How does an antibody get a grip on a surface where arginines and lysines are mixed in with acidic and hydrophobic side chains? Burying a charge takes away the water around it, and a binder has to offer something in return. That is the problem posed by this site on a DUF721 domain-containing protein from an unclassified member of the Parcubacteria group. Every structure and every verdict on binding here is computed, and none is measured.

Here is the target: MLRSLTPDLNRLIRRLNLFEKIEERRVLKKTEAVLAELAGADRISSLKVRPLSCKKGVLLIWCEDSSTAHYLKSNEGRIKNAARVERVRYIS

And here is the starting antibody Fv: VH: EVQLVESGGGLIQPGGSLRLSCVVSGFTVSRYFMSWIRQAPGKGLEWVSVIRSGDRTDYADSVKGRFTISRDSSQNTLYLQMNSLRAEDTAVYYCARKYFNKIAWGQGTLVTVSS VL: DIQMTQSPSPLSASVGDRVTITCQASQDIVFYLNWYQQKPGKAPKLLIHDADTLEAGVPSRFSGSGSGTDFTFTISSLQPEDIATYYCQQSLSIRVTFGGGTKVEIK

Here is the predicted structure of the unmutated complex.
């Protein structure tokens, strides 16, 4: 019966979603730490950047302007290594 | 050590003007996003204005067109010019530095707008 | 603007009680939420940043949790010195906004 299978499927989906949320939080926290290091080393304003999400291995970072996005892209290797992600996308 | 010290508050009649100052030490005022946040007596905290990179500014709707945020790097000072003051502008005004997710606060200066 | 809805307000509890304050954002703010304590005549004091990270020197009876739109602040065992007003604040936007505050009183 579809009703009896739906609760089991929903429980599995909730467990998978919880795992993804925990992993996303880890990625965003690591990204924030790297961005703080980059701001301290070369730039003064960390408010120009905000890690927003990590879905399906894609780390999304908001940038206030294109010069900030270019700076982060030139340091993308450090971001990828620290957060252990394969792709980073920059939006404004 | 980071310090923010506000001054310039006082009693003013509606329609009047005041300029608040915030002298900062332990950091350079132009290198951080700086904000004014206010608290009416017995009420909650309300963001007023921010000045950020390139001296770009933003304001709460309640003060837009009447208040102007600015800063002077040579004196390491943040300002809030308040014009056309209203009774509802009565509050303690805090100078604040935003760095990532943290805010450093000054002690506040009281502005009272009453007839 | 991102509206922050905080409850309860006010709150009365006994010494030793677990106190829970909730904060709801009008949109997803990830985990970019701070909790402040404010005592009369004082500036707000940051207790927790990024939803769950305790500031240095803050007693371990204070904690925070949540992500997205729903956040919780807890005092595990209320002490007399915890009488204050508590505020949540979103820090996702440069236009920061605050919850309405929760005044915590001892019965």
């Amino acid at each position: 019966m579809l009703r009896s299978l739906t609760p089991d499927l929903n429980r599995l989906i909730r467990r998978l979603n919880l795992f993804e949320k925990i992993e996303e939080r880890r990625v965003l926290k690591k990204t924030e730490a790297v961005l703080a290091e980059l701001a301290g080393a070369d730039r003064i304003s960390s408010l120009k950047v905000r890690p927003l999400s990590c879905k399906k291995g894609v780390l999304l970072i908001w940038c206030e302007d294109s010069s900030t996005a270019h700076y982060l892209k030139s340091n993308e290797g450090r971001i990828k290594n620290a957060a252990r992600v394969e792709r980073v996308r920059y939006i404004s | 050590e980071v310090q923010l010290v506000e001054s310039g508050g006082g009693l003013i009649q509606p329609g009047g003007s005041l300029r608040l100052s915030c002298v900062v030490s332990g950091f350079t005022v132009s290198r951080y996003f700086m904000s004014w946040i206010r608290q009416a007596p017995g009420k909650g905290l309300e963001w007023v204005s921010v000045i950020r990179s390139g001296d770009r500014t933003d304001y709460a709707d309640s003060v837009k067109g009447r208040f102007t945020i600015s800063r002077d790097s040579s004196q390491n000072t943040l300002y809030l010019q308040m014009n056309s003051l209203r009774a509802e502008d009565t509050a303690v005004y805090y100078c604040a530095r935003k760095y990532f997710n943290k805010i450093a606060w000054g002690q506040g200066t009281l502005v009272t707008v009453s007839s | 603007d991102i509206q922050m809805t905080q409850s309860p307000s006010p709150l009365s509890a006994s010494v030793g009680d677990r106190v829970t304050i909730t904060c709801q954002a009008s949109q997803d703010i990830v985990f970019y939420l701070n909790w402040y304590q404010q005592k009369p005549g004082k500036a707000p004091k940051l207790l927790i940043h990024d939803a769950d990270t305790l500031e240095a020197g803050v007693p371990s009876r204070f904690s925070g949790s949540g992500s997205g739109t729903d956040f919780t602040f807890t005092i595990s065992s209320l002490q007399p010195e915890d009488i204050a007003t508590y505020y949540c604040q979103q820090s996702l936007s440069i236009r920061v906004t605050f919850g309405g505050g929760t005044k915590v009183e001892i019965k």

Residues are numbered sequentially along each chain, with VH and VL marking the antibody's heavy and light chains. Each design is made from the best one so far, which we will call the incumbent.

We begin with VL Y32K, in CDR-L1, which is predicted to destabilize the complex. An aromatic ring gives way to a flexible, positively charged chain. Neither this design nor the starting one can be placed reliably on the target, so we have no contacts to explain the result.

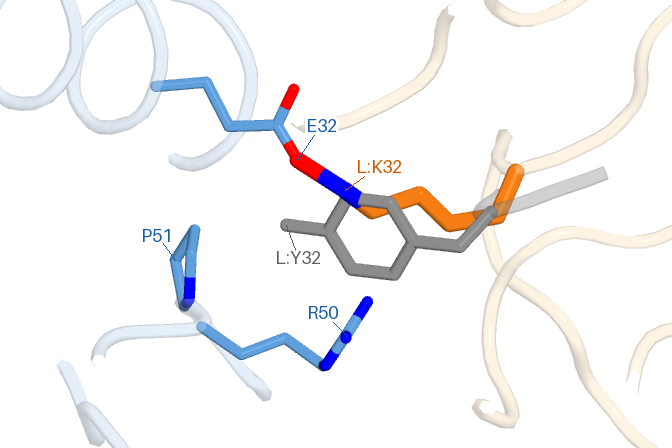
VL Y32K, with the old side chain in gray, the new one in orange, and target Glu32, Arg50 and Pro51 in blue. Here and below, any dashes link polar atoms that lie close in one sampled model; a bond that most other predictions lack is treated as absent in the text.

One position earlier, with VL F31D, predicted binding is reduced. Trading a hydrophobic ring for a small carboxylate might remove useful packing surface, but with the pose still uncertain, that is only a guess. The starting design remains the incumbent.

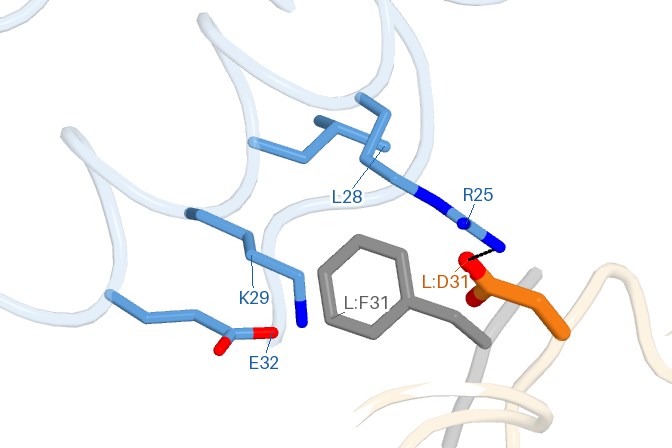
VL F31D, with target Arg25, Leu28, Lys29 and Glu32.

In CDR-H3, VH N101V is predicted to stabilize the complex. We now have a credible pose, in which VH Val101 just grazes target Glu32 and Arg50. Such light contact hardly explains the gain, though the branched valine may help shape the loop. This design becomes the incumbent.

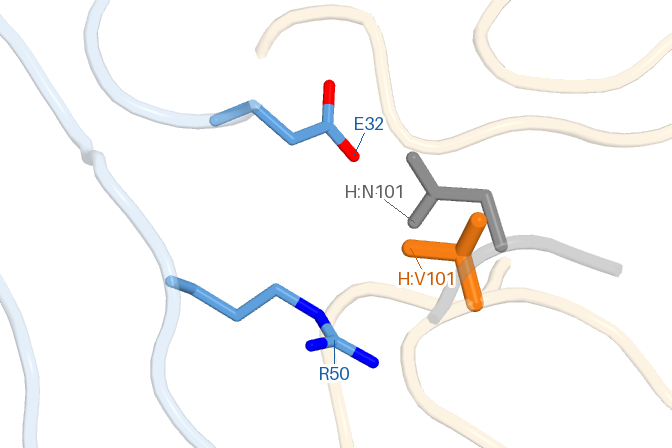
VH N101V beside target Glu32 and Arg50.

Pairing VH F100L with VL I94V is predicted to be damaging. In the incumbent, VH Phe100 lies against target Glu32, Leu35 and Val49, and its backbone hydrogen-bonds to target Arg50, while VL Ile94 rests on target Lys48. With both mutations, the reliable pose is lost. Each side chain shrinks, so poorer packing is plausible, but this design cannot separate their effects. Neither is kept.

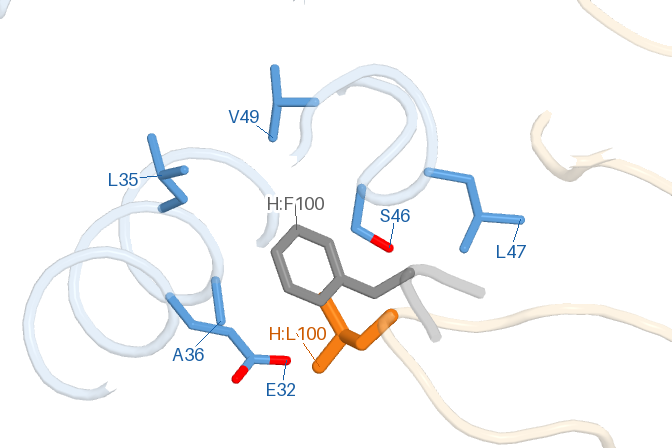
VH F100L among target Glu32, Leu35, Ala36, Ser46, Leu47 and Val49.

VH F33Y, in CDR-H1, leaves predicted binding essentially unchanged. The phenylalanine contacts target Ser46, Leu47 and Lys48. Tyrosine keeps only the Lys48 packing but adds a hydrogen bond to target Glu64, apparently an even trade. Elsewhere, VH Lys98 ends up near the like charge of target Arg50. We stay with phenylalanine.

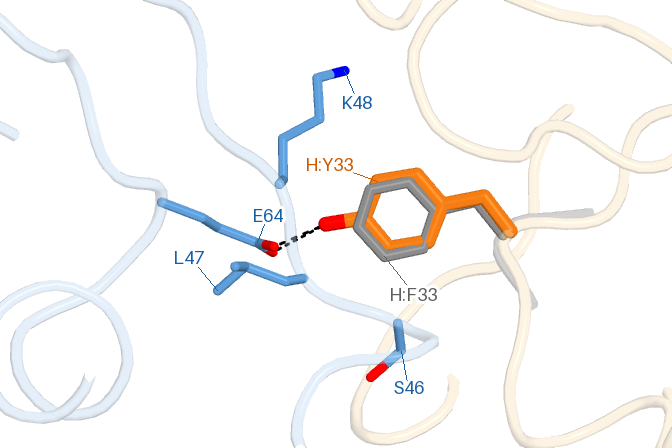
VH F33Y, with target Ser46, Leu47, Lys48 and Glu64.

Now take VH K98E, in CDR-H3: predicted binding is greatly improved. The lysine holds a positive charge close to target Lys48, whereas the glutamate forms salt bridges with target Lys48 and Arg50. The natural reading is that repulsion has turned into attraction at a basic patch. VH Glu98 joins VH Val101 in the incumbent.

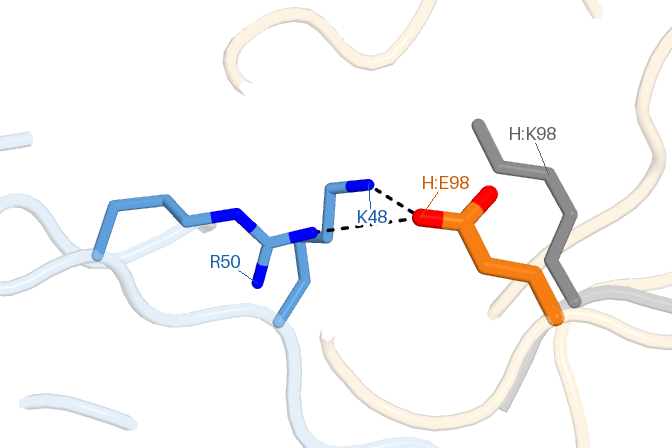
VH K98E beside target Lys48 and Arg50.

The combination of VH Y32I and VL S93G is predicted to be advantageous. At VH position 32, packing shifts from target Ser45 to the hydrophobic Leu47. In CDR-L3, VL Ser93 only brushes target Lys48, but glycine hydrogen-bonds to it through the backbone, perhaps because the loop can turn more freely. VH Ser53 also gains a hydrogen bond to target Asp65, while VH Arg31 loses its backbone bond with target Ser46. This comparison cannot divide the credit, and both mutations are carried forward.

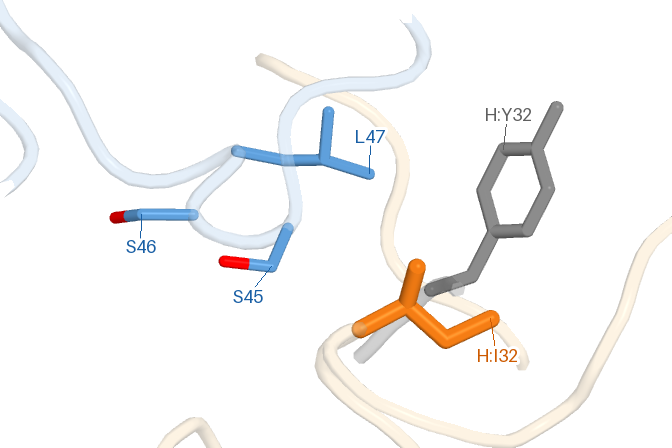
VH Y32I alongside target Ser45, Ser46 and Leu47.

In CDR-L2, VL D50Y is predicted to destabilize the complex. The aspartate sits near the like charge of target Glu32, with its backbone bonded to target Lys29. Tyrosine packs against both, hydrogen-bonds to that glutamate, and moves the backbone bond to target Arg25. VL Tyr32 gains a bond to target Glu32 as well. All this looks attractive, and although VH Ser53 loses its bond to target Asp65, the contacts do not really explain the outcome. The aspartate stays.

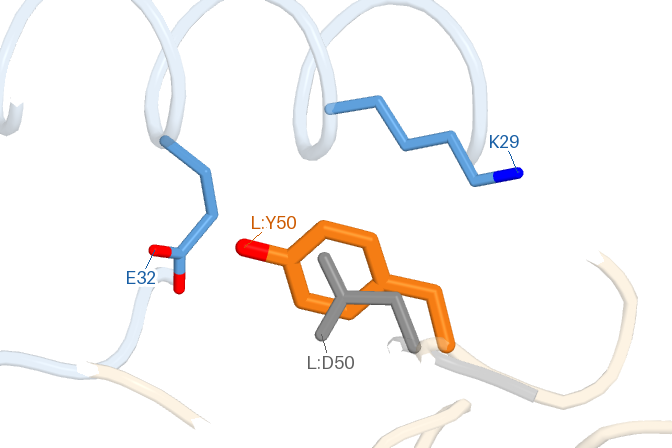
VL D50Y, with target Lys29 and Glu32.

With VL F31Y and VL Y32H together, predicted binding is sharply reduced. The ring at VL position 31 still lies on target Arg25, Leu28 and Lys29, and now hydrogen-bonds to target Glu32. VL Tyr32 packs against target Arg50 and Pro51 and bonds to the proline's backbone; histidine gives that up for a bond to the backbone of target Leu52. The bond from VH Ser53 to target Asp65 also goes. Lost tyrosine packing is a plausible cause, though two residues have changed at once. The incumbent stands.

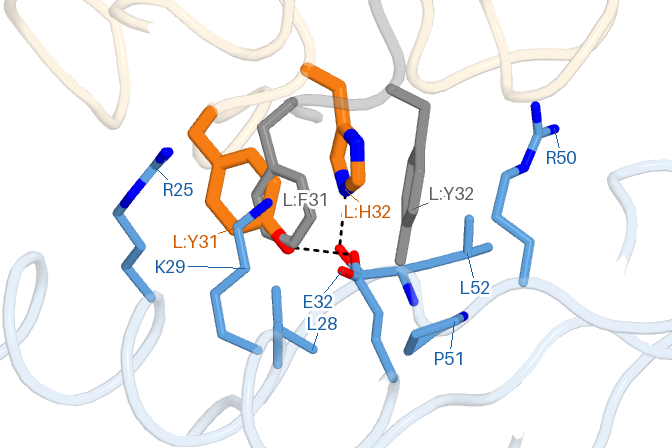
VL F31Y and VL Y32H, with target Arg25, Leu28, Lys29, Glu32, Arg50, Pro51 and Leu52.

VH I32Y restores the original residue and is predicted to be tolerated. Isoleucine's packing against target Leu47 is replaced by glancing contact with target Ser45 and Ser46. VH Arg31 recovers its backbone bond with target Ser46, and VH Ser53 lets go of target Asp65. Since undoing this mutation matters so little, VL S93G probably supplies most of the pair's earlier gain. The incumbent keeps isoleucine.

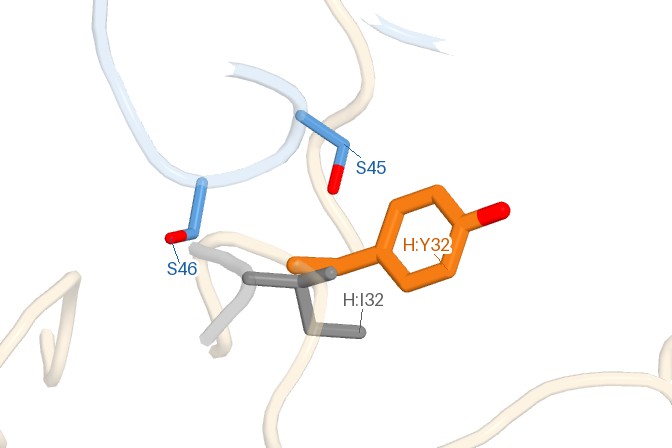
VH I32Y near target Ser45 and Ser46, with the old binder laid onto the new pose.

For VL I94V on its own, predicted binding is about the same. The isoleucine now rests on target Trp62, and the shorter valine only skims that ring and target Lys48. New packing between VH Phe33 and target Ser46 may compensate. This points to VH F100L as the costly half of the earlier pair, although the background has since changed. Valine is not adopted.

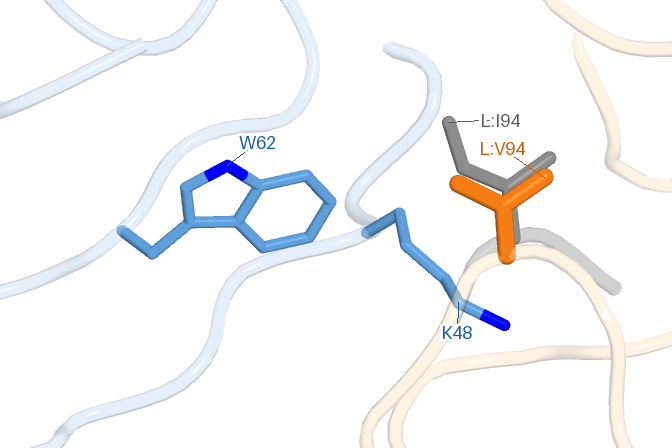
VL I94V beside target Lys48 and Trp62.

VL Y32I is predicted to be severely damaging. Isoleucine still packs against target Arg50, but loses the tyrosine's contact with target Pro51 and the hydrogen bond to its backbone. VH Ser53 also loses its bond to target Glu64. Hydrophobic bulk alone seems insufficient here. A need for a long aromatic side chain tipped with a hydroxyl would fit the lysine and histidine designs too. We keep the tyrosine.

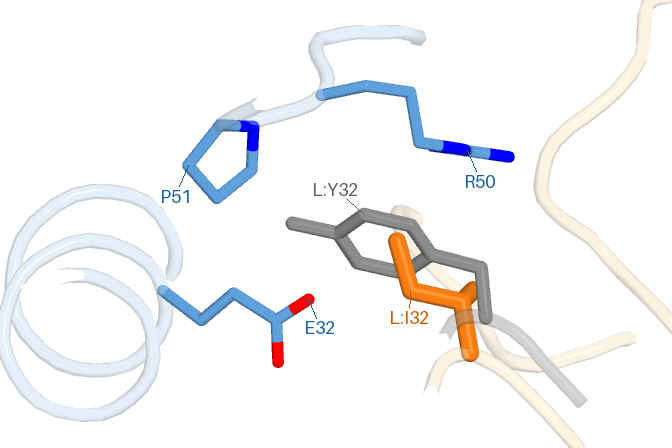
VL Y32I, with target Glu32, Arg50 and Pro51.

Over in CDR-H2, VH S53T makes little difference to predicted binding. Serine hydrogen-bonds to target Glu64 and Asp65, while threonine makes only faint contact with target Ser46 and Glu64. Those bonds may be worth little, or added packing of VH Phe33 against target Ser46 may offset their loss. Serine remains.

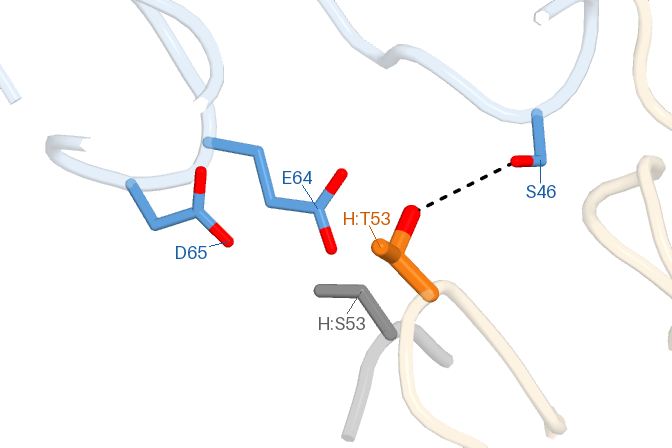
VH S53T near target Ser46, Glu64 and Asp65.

The mutation VH F33N is predicted to be tolerated. In this incumbent, the ring lies against target Lys48 and Glu64, and asparagine replaces that packing with a hydrogen bond to the glutamate. VH Ser53 loses its own bond to that residue, and VH Arg31 approaches the like charge of target Arg43. With tyrosine also tolerated, this position seems to accept either packing or polar contact. The incumbent is unchanged.

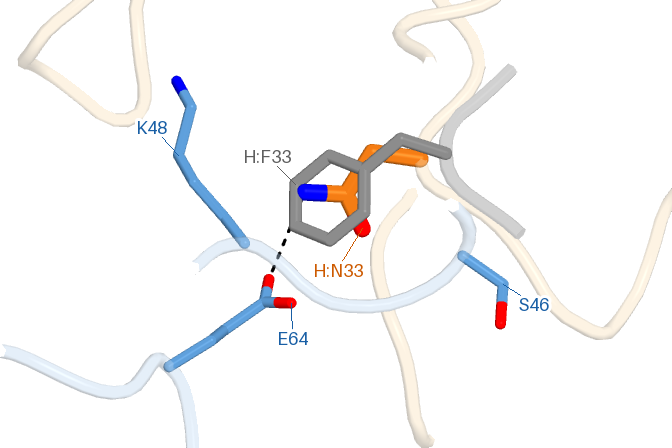
VH F33N, with target Ser46, Lys48 and Glu64.

When VL F31Y is made alone, predicted binding holds level. Both rings cover target Arg25, Leu28 and Lys29, and tyrosine's extra hydrogen bond to target Glu32 may merely replace one to water. The backbone bond of VL Asp50 moves from target Lys29 to Arg25. We can now infer that VL Y32H is chiefly behind the large loss when the two are combined. Phenylalanine is retained.

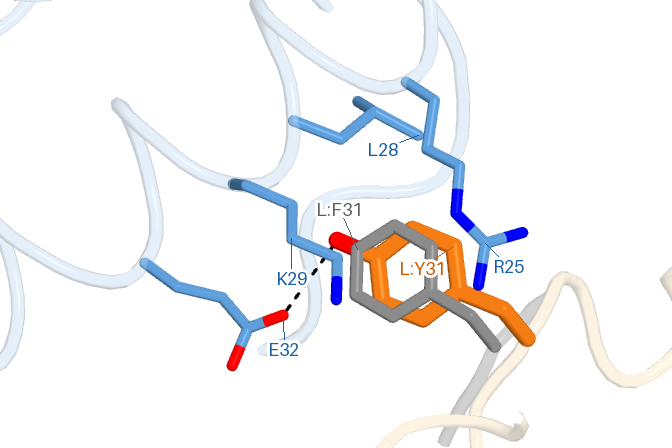
VL F31Y among target Arg25, Leu28, Lys29 and Glu32.

Together, VH R56S and VH E98V are predicted to destabilize the complex. VH Arg56 forms salt bridges with target Glu64 and Asp65, whereas serine finds no lasting partner. VH Glu98 pairs with target Lys48, whereas valine scarcely reaches target Ser45. VH Phe33 and Ser53 pick up contacts around target Ser45 and Ser46, but VH Ser53 loses its bonds to the acidic pair. Lost charge pairing is the likely cause, though we cannot apportion it between the mutations. Neither is kept.

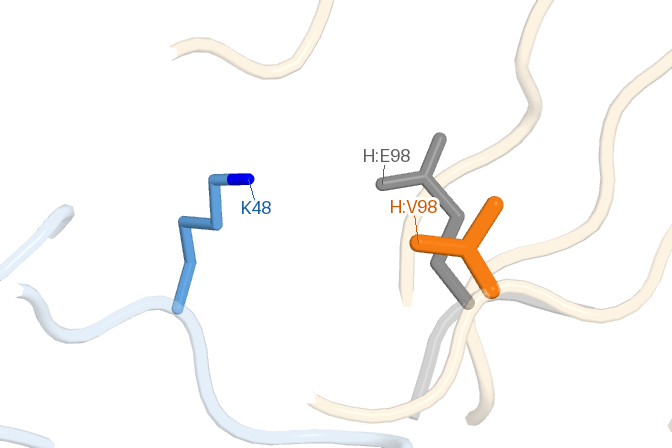
VH E98V, with target Lys48.

The best design overall therefore carries VH Y32I, K98E and N101V, together with VL S93G. Its predicted binding is greatly improved over the start, and its interface is modelled with confidence.

Here is its sequence: VH: EVQLVESGGGLIQPGGSLRLSCVVSGFTVSRIFMSWIRQAPGKGLEWVSVIRSGDRTDYADSVKGRFTISRDSSQNTLYLQMNSLRAEDTAVYYCAREYFVKIAWGQGTLVTVSS VL: DIQMTQSPSPLSASVGDRVTITCQASQDIVFYLNWYQQKPGKAPKLLIHDADTLEAGVPSRFSGSGSGTDFTFTISSLQPEDIATYYCQQSLGIRVTFGGGTKVEIK

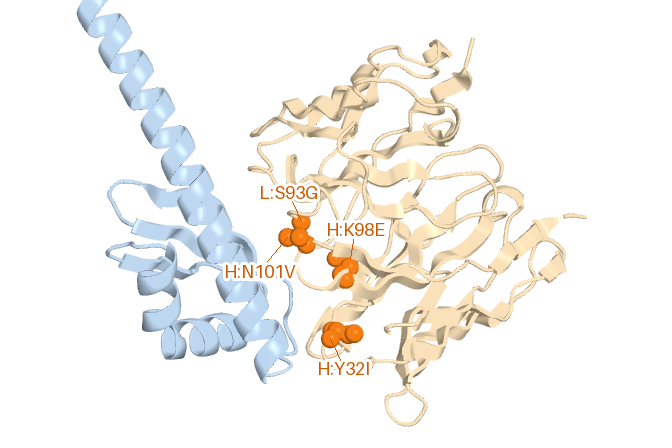
The whole final complex, with the target in pale blue, the binder in pale orange, and side chains that differ from the start as orange spheres.

So what does this target want from a binder? The predictions favor, first, charges matched patch by patch. The clearest case is an acid at VH position 98, facing target Lys48 and near Arg50. Conversely, VH Arg52 and Arg56 meet the acidic loop around target Glu64, though neither is tested alone.

They also favor aromatic rings in particular places. VL position 32 calls for tyrosine against target Arg50 and Pro51. VL position 31 takes phenylalanine or tyrosine against the target helix, and VH Phe100 appears to matter over target Leu35 and Val49, on less direct evidence. In the neighboring loop positions, valine is favored at VH 101, and probably glycine at VL 93, whose backbone reaches target Lys48. VH positions 32, 33 and 53 and VL position 94 tolerate the alternatives tried.

What the predictions discourage is a positive charge at VH 98, removing the salt bridges of VH 56 and 98 together, replacing VL Tyr32, or putting aspartate at VL 31 or tyrosine at VL 50. On this surface, an extra hydrogen bond is no assurance of better predicted binding, so preserve the charge pairs and the well-seated rings first.